# Substitutions in a minibinder against cytochrome b-c1 complex subunit 7

A tryptophan on a helix of cytochrome b-c1 complex subunit 7, from Bacillariophycidae, met side chains from every helix of a 65-residue minibinder. Its broad ring belonged to a site of aromatic, aliphatic and polar residues. All structures and binding effects described here were predicted by a model, and none is an experimental finding.

Target sequence: MATQMFSKGFMNWAAKAYQKSLAGELNKMGLRWEDLIISARAPVTEAMELADPDVMKGRMRRLKRASDLSYKGKVLTDYVDVAKLEPFKFELWDDVKKLQARDEEYAIMNLHKK

Starting binder sequence: MSRLRREIIRLLRRHERYPFPLALVFQEFFPPGDPDFPEFDEDALPEAAEFFLRLIRRAIRVLEQ

That tryptophan was target W33. Binder helix 1 also reached target Y18, E25 and S70, helix 2 lay against target Y18, F88 and F90, and helix 3 met target I37, S39 and W93. Each variant carried substitutions in the binder and was compared with the reference, meaning the leading design at that point, initially the starting binder.

## Variant 1: L4→Y, L24→Y and F29→I

In helix 1, binder L4 rested against target A66, S67 and S70. In helix 2, L24 touched target A15, and F29 met target Q19, F88 and F90. The variant was predicted to bind more weakly and was dropped. The model could not place it reliably, so no contacts explained the loss.

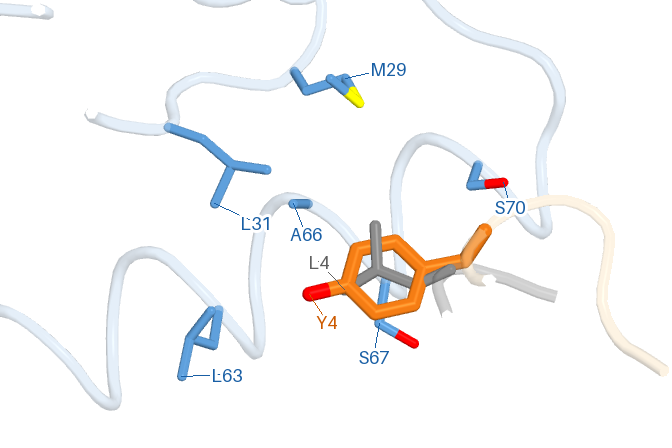
L4→Y near target A66, S67 and S70, with the old side chain gray, the new one orange and target residues blue. Each close-up shows one of several predicted models, with close polar atoms joined by dashes; the text counts only contacts that most of the models share.

## Variant 2: E28→D and F29→I

Binder E28, in helix 2, grazed target N12, K16 and Q19, while F29 lay against target Q19, F88 and F90. Shrinking both was predicted to be harmless, and the reference stood. I29 lost target Q19 but kept both phenylalanines, suggesting that a smaller hydrophobic group could serve here.

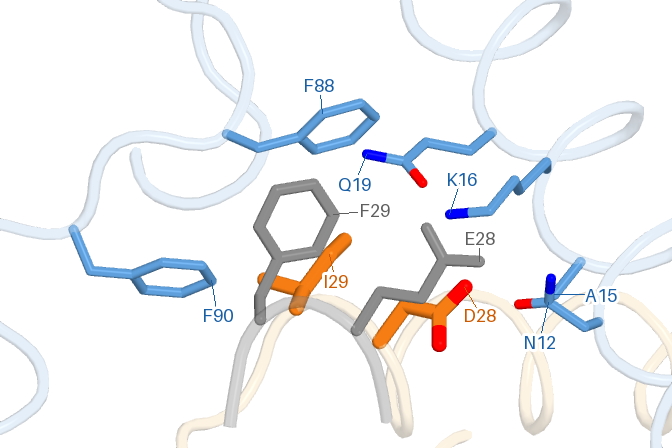
E28→D and F29→I with target K16, Q19, F88 and F90.

## Variant 3: F26→L and Q65→N

Binder F26, in helix 2, touched target W33 and F90, whereas terminal Q65 had no lasting partner. Predicted binding was about the same, so neither substitution was kept. L26 met target W33 and F88, apparently preserving enough nonpolar contact without a ring.

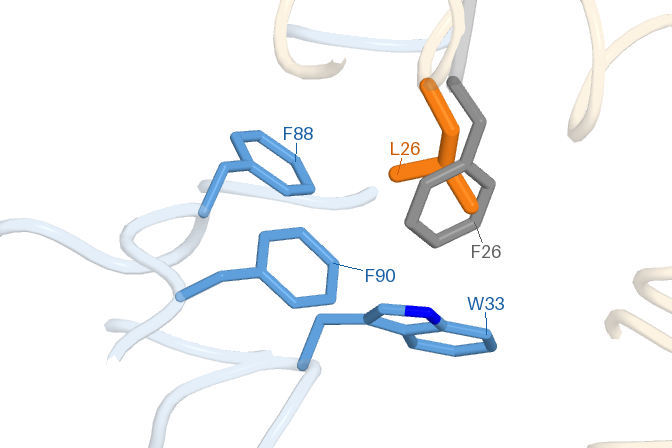
F26→L among target W33, F88 and F90.

## Variant 4: Y18→H and D36→E

Both positions lay in loops. Binder Y18 brushed the target's own Y18, and binder D36 formed a salt bridge with target K97. The pair was predicted to strengthen binding, and this variant became the reference.

Binder H18 settled against target Y18, while E36 made no steady contact. The smaller ring may have fitted better, though its effect was not isolated. The salt bridge appeared dispensable.

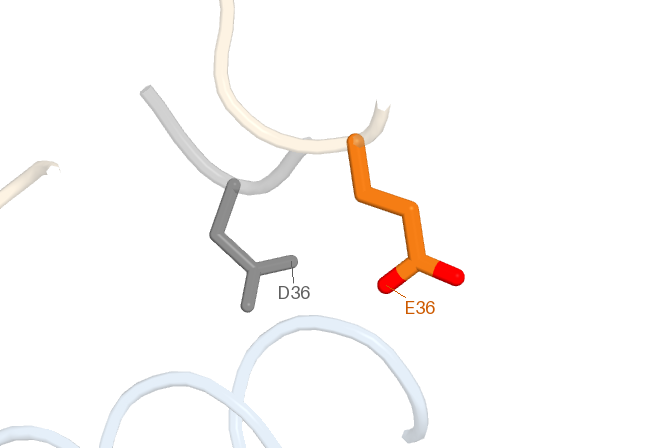
D36→E, with the old binder laid onto the new pose and no target residue near enough to draw.

## Variant 5: I8→W, L24→H and F30→D

Binder I8, in helix 1, sat against target L31 and L36. In helix 2, L24 touched target A15 and F30 skimmed target W93. A large predicted loss followed, and the variant was discarded. No dependable pose emerged. Tryptophan may have crowded the leucines, or aspartate may have brought charge into nonpolar surroundings.

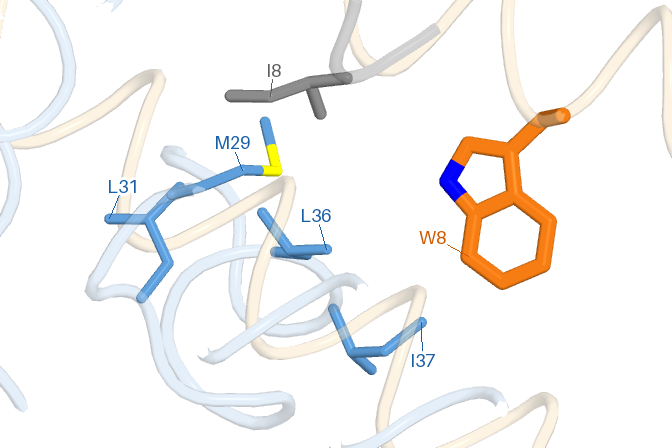
I8→W laid onto the earlier pose, near target L31 and L36.

## Variant 6: R14→K and P21→F

Binder R14, in helix 1, now only just reached target E25, and P21, in helix 2, touched target Y18. The variant was predicted to bind much more tightly and became the reference.

K14 formed a salt bridge with target E25, and F21 spread across target M11, A14, A15 and Y18. Helix 3 also gained contacts. Small alanines leave room on a helix surface, so a large ring plausibly covered nonpolar area that proline could not reach. Neither substitution was tested alone, however.

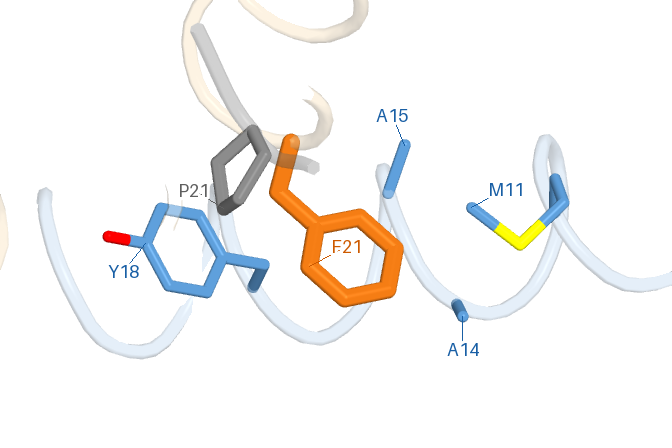
P21→F beside target M11, A14, A15 and Y18.

## Variant 7: L4→R and E7→N

In helix 1, binder L4 lay against target A66, S67 and S70, and E7 hydrogen-bonded to that S70. These substitutions were predicted to weaken binding greatly and were rejected. The binder shifted, bringing R4 near the likewise positive target K28 and N7 against target E25. Binder I8 left target L31 and L36, suggesting that the original pair had helped hold the helix in register.

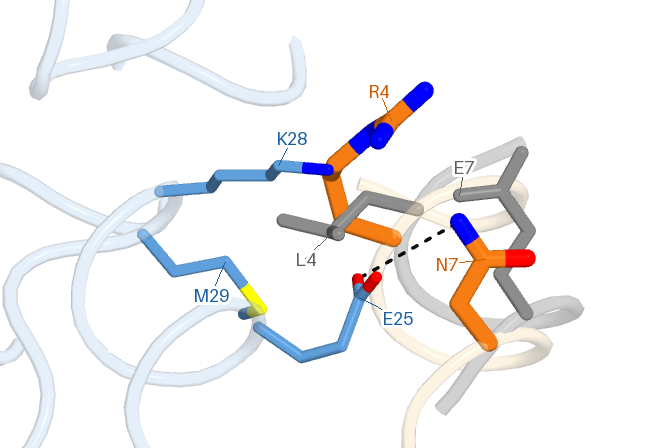
L4→R and E7→N near target E25, K28 and M29, with the old binder laid onto the new pose.

## Variant 8: H15→E, F21→H and L55→V

Binder H15, in helix 1, hydrogen-bonded to target Y18 and E25. F21 covered the patch around target A14, and L55, in helix 3, touched target I37, A40, R41 and W93. By the model, the variant was far less likely to bind, and it was dropped.

E15 kept the bond to target Y18 but lost that to E25, as expected of two carboxylates. H21 retained only target Y18, and V55 only target I37. Lost polar pairing and reduced burial probably both contributed.

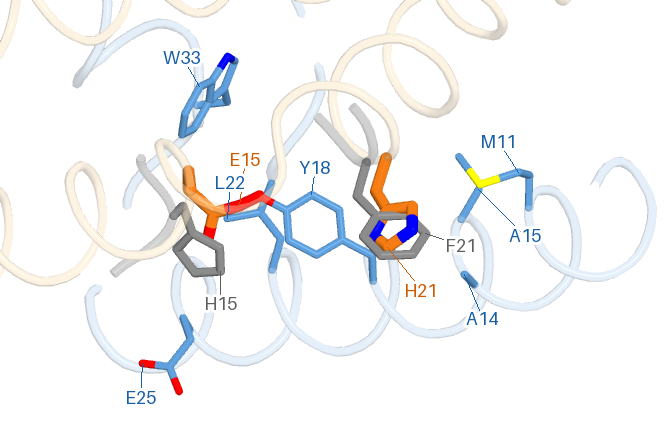
H15→E and F21→H with target A14, Y18, E25 and W33.

## Variant 9: F29→I and F51→E

Binder F29 touched target F90, while F51, in helix 3, met target R41 and W93. The result was a predicted loss, leaving the reference in place. I29 reached target F88 and F90, but E51 hardly met target W93. Since F29→I was tolerated in variant 2, replacing a ring with a charge at position 51 was the likelier cause.

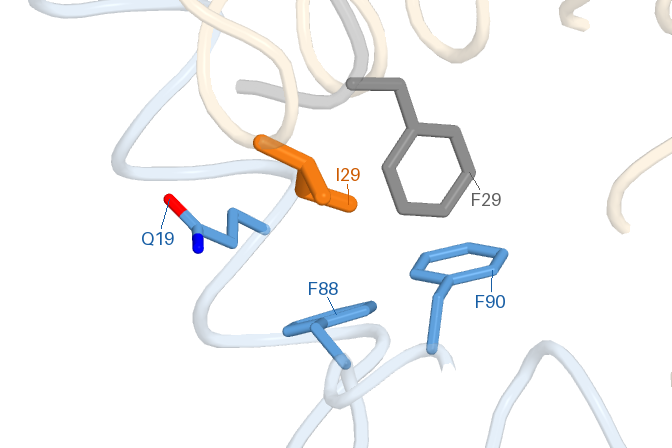
F29→I near target Q19, F88 and F90, with the old binder laid onto the new pose.

## Variant 10: L55→W, R58→E and A59→R

Along helix 3, binder L55 touched target I37, A40, R41 and W93, R58 hydrogen-bonded to the backbone of target A40, and A59 met target I37. The combination was predicted to be harmful and was not kept.

W55 reached target V44, W93 and Q100, and E58 lay against target R41. Binder R59 bonded to the backbone of target L36 but approached the target's own R59. Repulsion and rearranged packing may have outweighed the new contacts.

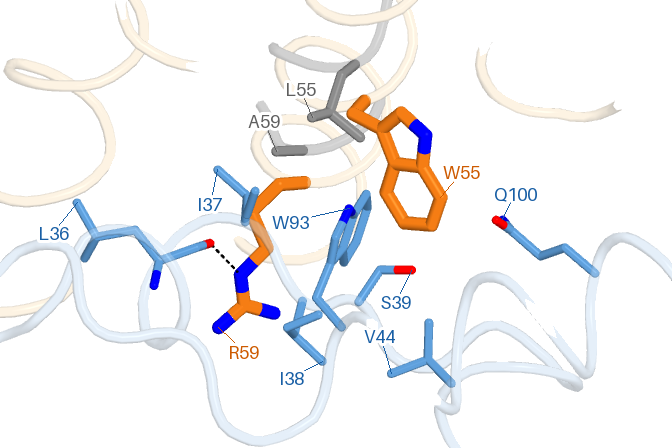
L55→W and A59→R with target L36, I37, V44 and W93.

## Variant 11: P31→G, F51→Y and F52→Q

Binder F51 touched target R41 and W93, whereas P31 in helix 2 and F52 in helix 3 had no regular target partners. The model gave a predicted gain, making this the reference. Y51 stayed against target W93, Q52 grazed target W33, and G31 remained free. Binder R3 gained a hydrogen bond to the backbone of target Y71, but binder L55 lost contacts. These mixed changes did not clearly explain the gain.

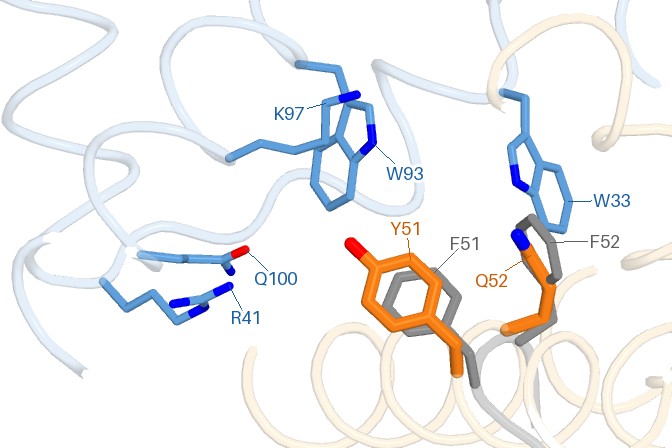
F51→Y and F52→Q with target W33, R41 and W93.

## Variant 12: L4→Y, L11→V and L22→F

Binder L4 touched target A66, S67 and S70, L11 in the same helix met target E25, and binder L22 in helix 2 spanned target Y18 and W33. The variant was predicted to bind much more weakly and was set aside. Y4 kept the leucine's partners, but V11 made only glancing contacts and F22 lost target Y18. Poorer fit at positions 11 and 22 was plausible, although Y4 could not be cleared.

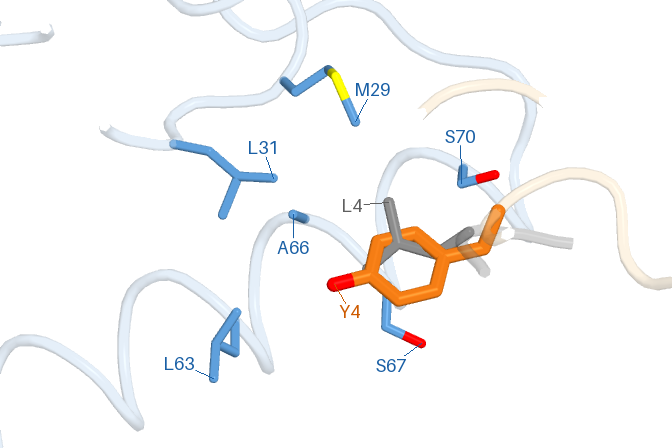
L4→Y beside target M29, A66, S67 and S70.

## Variant 13: E42→M and I56→R

In helix 3, binder E42 brushed target K8, and I56 rested on target W33. The pair was predicted to be very harmful and was dropped. The binder's placement was uncertain, but burying arginine's charge where isoleucine had met the tryptophan could have been costly.

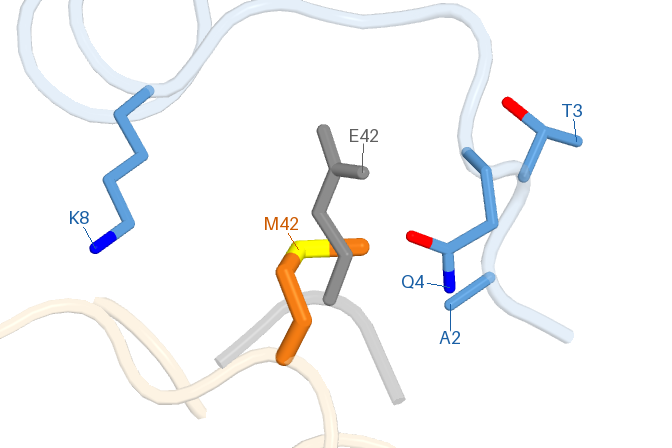
E42→M near target A2, T3, Q4 and K8.

## Variant 14: E7→T and L11→G

Binder E7 hydrogen-bonded to target S70, and L11 lay along target E25. Predicted binding weakened sharply, so the reference remained. With no reliable pose, the cause could only be inferred: threonine has less reach than glutamate, while glycine removes side-chain packing and tends to destabilize helices.

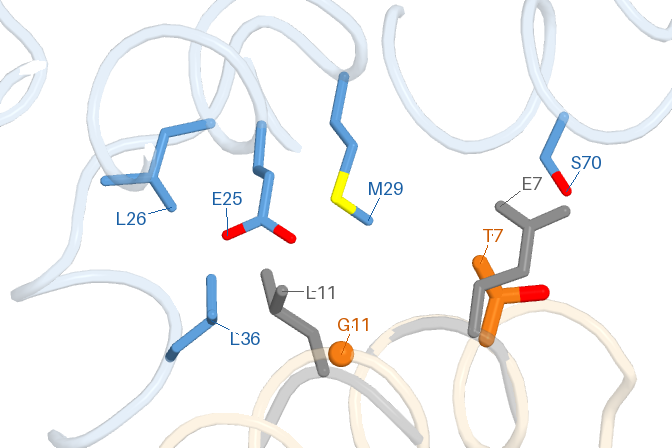
E7→T and L11→G laid onto the earlier pose, near target E25, M29 and S70.

## Variant 15: L4→Q and I8→T

Binder L4 occupied the patch at target A66, and I8, a helical turn away, met target L31 and L36. The model made this variant far less likely to bind, and it was rejected. No trustworthy arrangement was found. Both substitutions added polar groups, which would probably shed water reluctantly against this largely nonpolar surface.

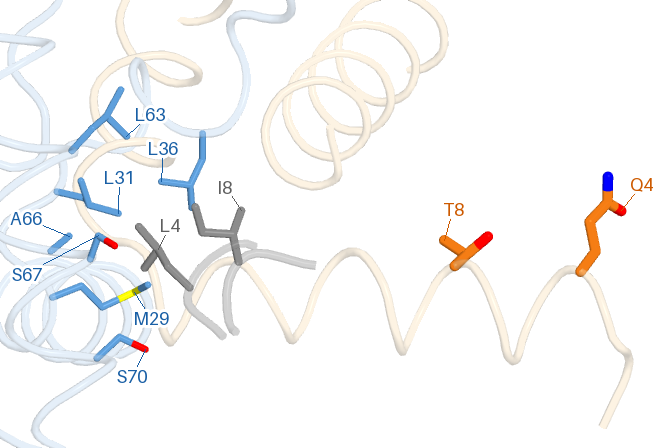
L4→Q and I8→T laid onto the earlier pose, near target L31, L36 and A66.

## Variant 16: K14→R and F40→A

Binder K14 formed a salt bridge with target E25, and loop residue F40 skimmed target K8. The substitutions were predicted to be harmless but were not adopted. R14 kept the bridge, and binder A40 had no steady partner. Either positive residue seemed adequate, pointing indirectly to F21 as the larger contributor in variant 6.

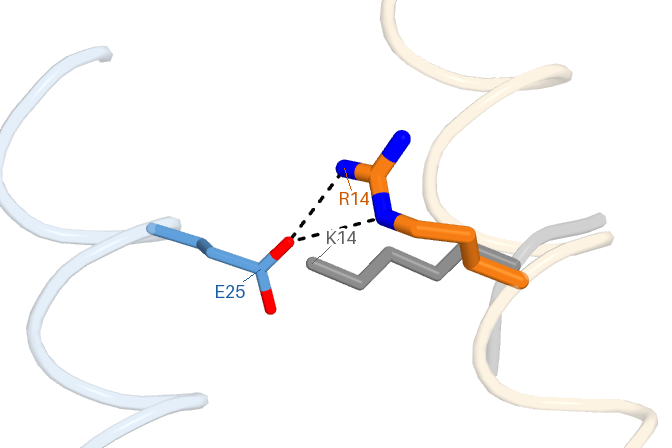
K14→R beside target E25.

## Variant 17: F30→W and V62→T

Binder F30 touched target W93, and V62, in helix 3, touched target S39. There was no clear predicted gain or loss, and the reference stood. W30 met target F90 instead, and T62 hydrogen-bonded to target S39, while binder R3 lost target Y71. The new bond may simply have replaced one to water.

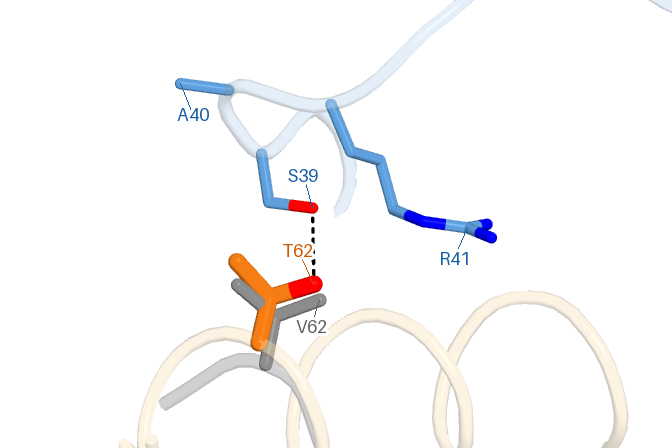
V62→T with target S39, A40 and R41.

## Variant 18: L4→Y, H15→D and H18→L

Binder L4 sat by target A66, H15 hydrogen-bonded to target Y18 and E25, and H18 leaned on that same tyrosine. Together the substitutions were predicted to weaken binding severely, and none was kept. The model gave no dependable pose. As in variant 8, an acid at position 15 may have been repelled by target E25, though other substitutions accompanied it both times.

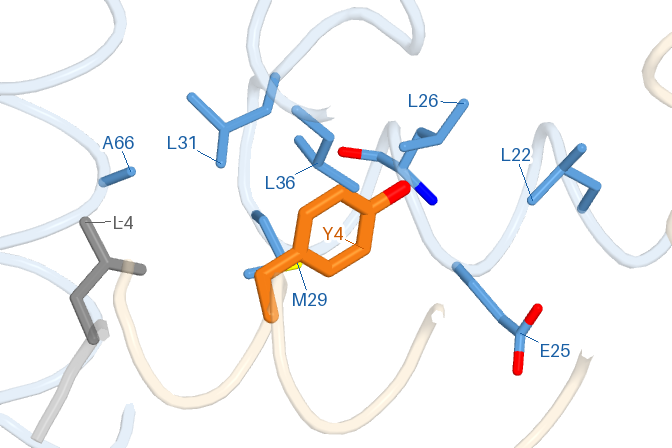
L4→Y laid onto the earlier pose, with target M29, L31 and A66.

## Variant 19: F40→Y and R58→Y

Binder F40 grazed target K8, and R58 lay against target R41 despite their like charges. Predicted binding hardly changed, and the reference was retained. Y40 met target K8, and Y58 met target S39 and R41. Any relief from repulsion may have been small, or offset as binder R3 lost target Y71.

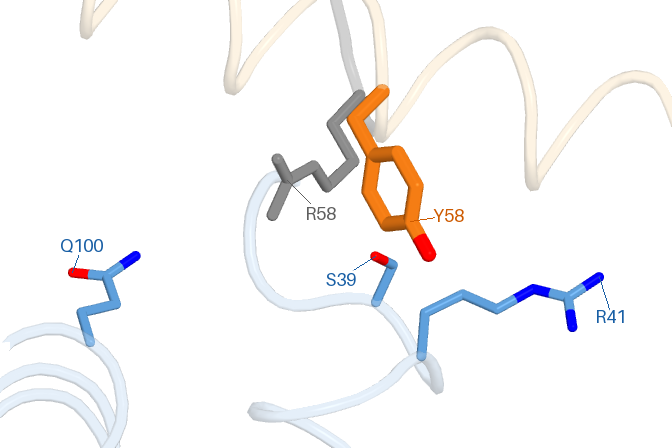
R58→Y with target S39, R41 and Q100.

## The final design and the target's preferences

Variant 11 was the best design overall and was predicted to bind much more tightly than the starting binder. It carried R14→K, Y18→H, P21→F, P31→G, D36→E, F51→Y and F52→Q, and its interface was modelled with confidence.

Final binder sequence: MSRLRREIIRLLRKHERHPFFLALVFQEFFGPGDPEFPEFDEDALPEAAEYQLRLIRRAIRVLEQ

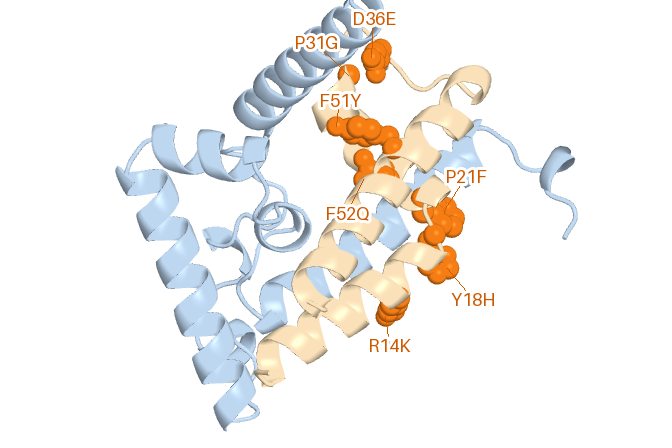
The final complex, with the target pale blue, the binder pale orange and side chains that differ from the start as orange spheres.

Because substitutions came in groups, preferences at single positions remained inferences. In binder helix 1, the predictions favored aliphatic side chains at 4, 8 and 11, facing target A66, L36 and E25 respectively. They also favored glutamate at 7 for target S70, a positive residue at 14 for target E25, and histidine at 15 to link target Y18 and E25.

Around target Y18, the favored binder residues were histidine at 18, phenylalanine at 21 and leucine at 22. Helix 3 did best with an aromatic ring at 51 and leucine at 55 against target W93, isoleucine at 56 against target W33, and alanine at 59 against target I37. Binder positions 26, 29 and 30 accepted other hydrophobic residues, and 40, 58 and 62 also allowed some change.

The predictions argued against polar or charged residues at binder positions 4 and 8, shortening 11, acids at 15 or 51, and arginine at 56 or 59. They favored close nonpolar coverage of the target's aromatic residues, with charges placed where they had a complementary partner.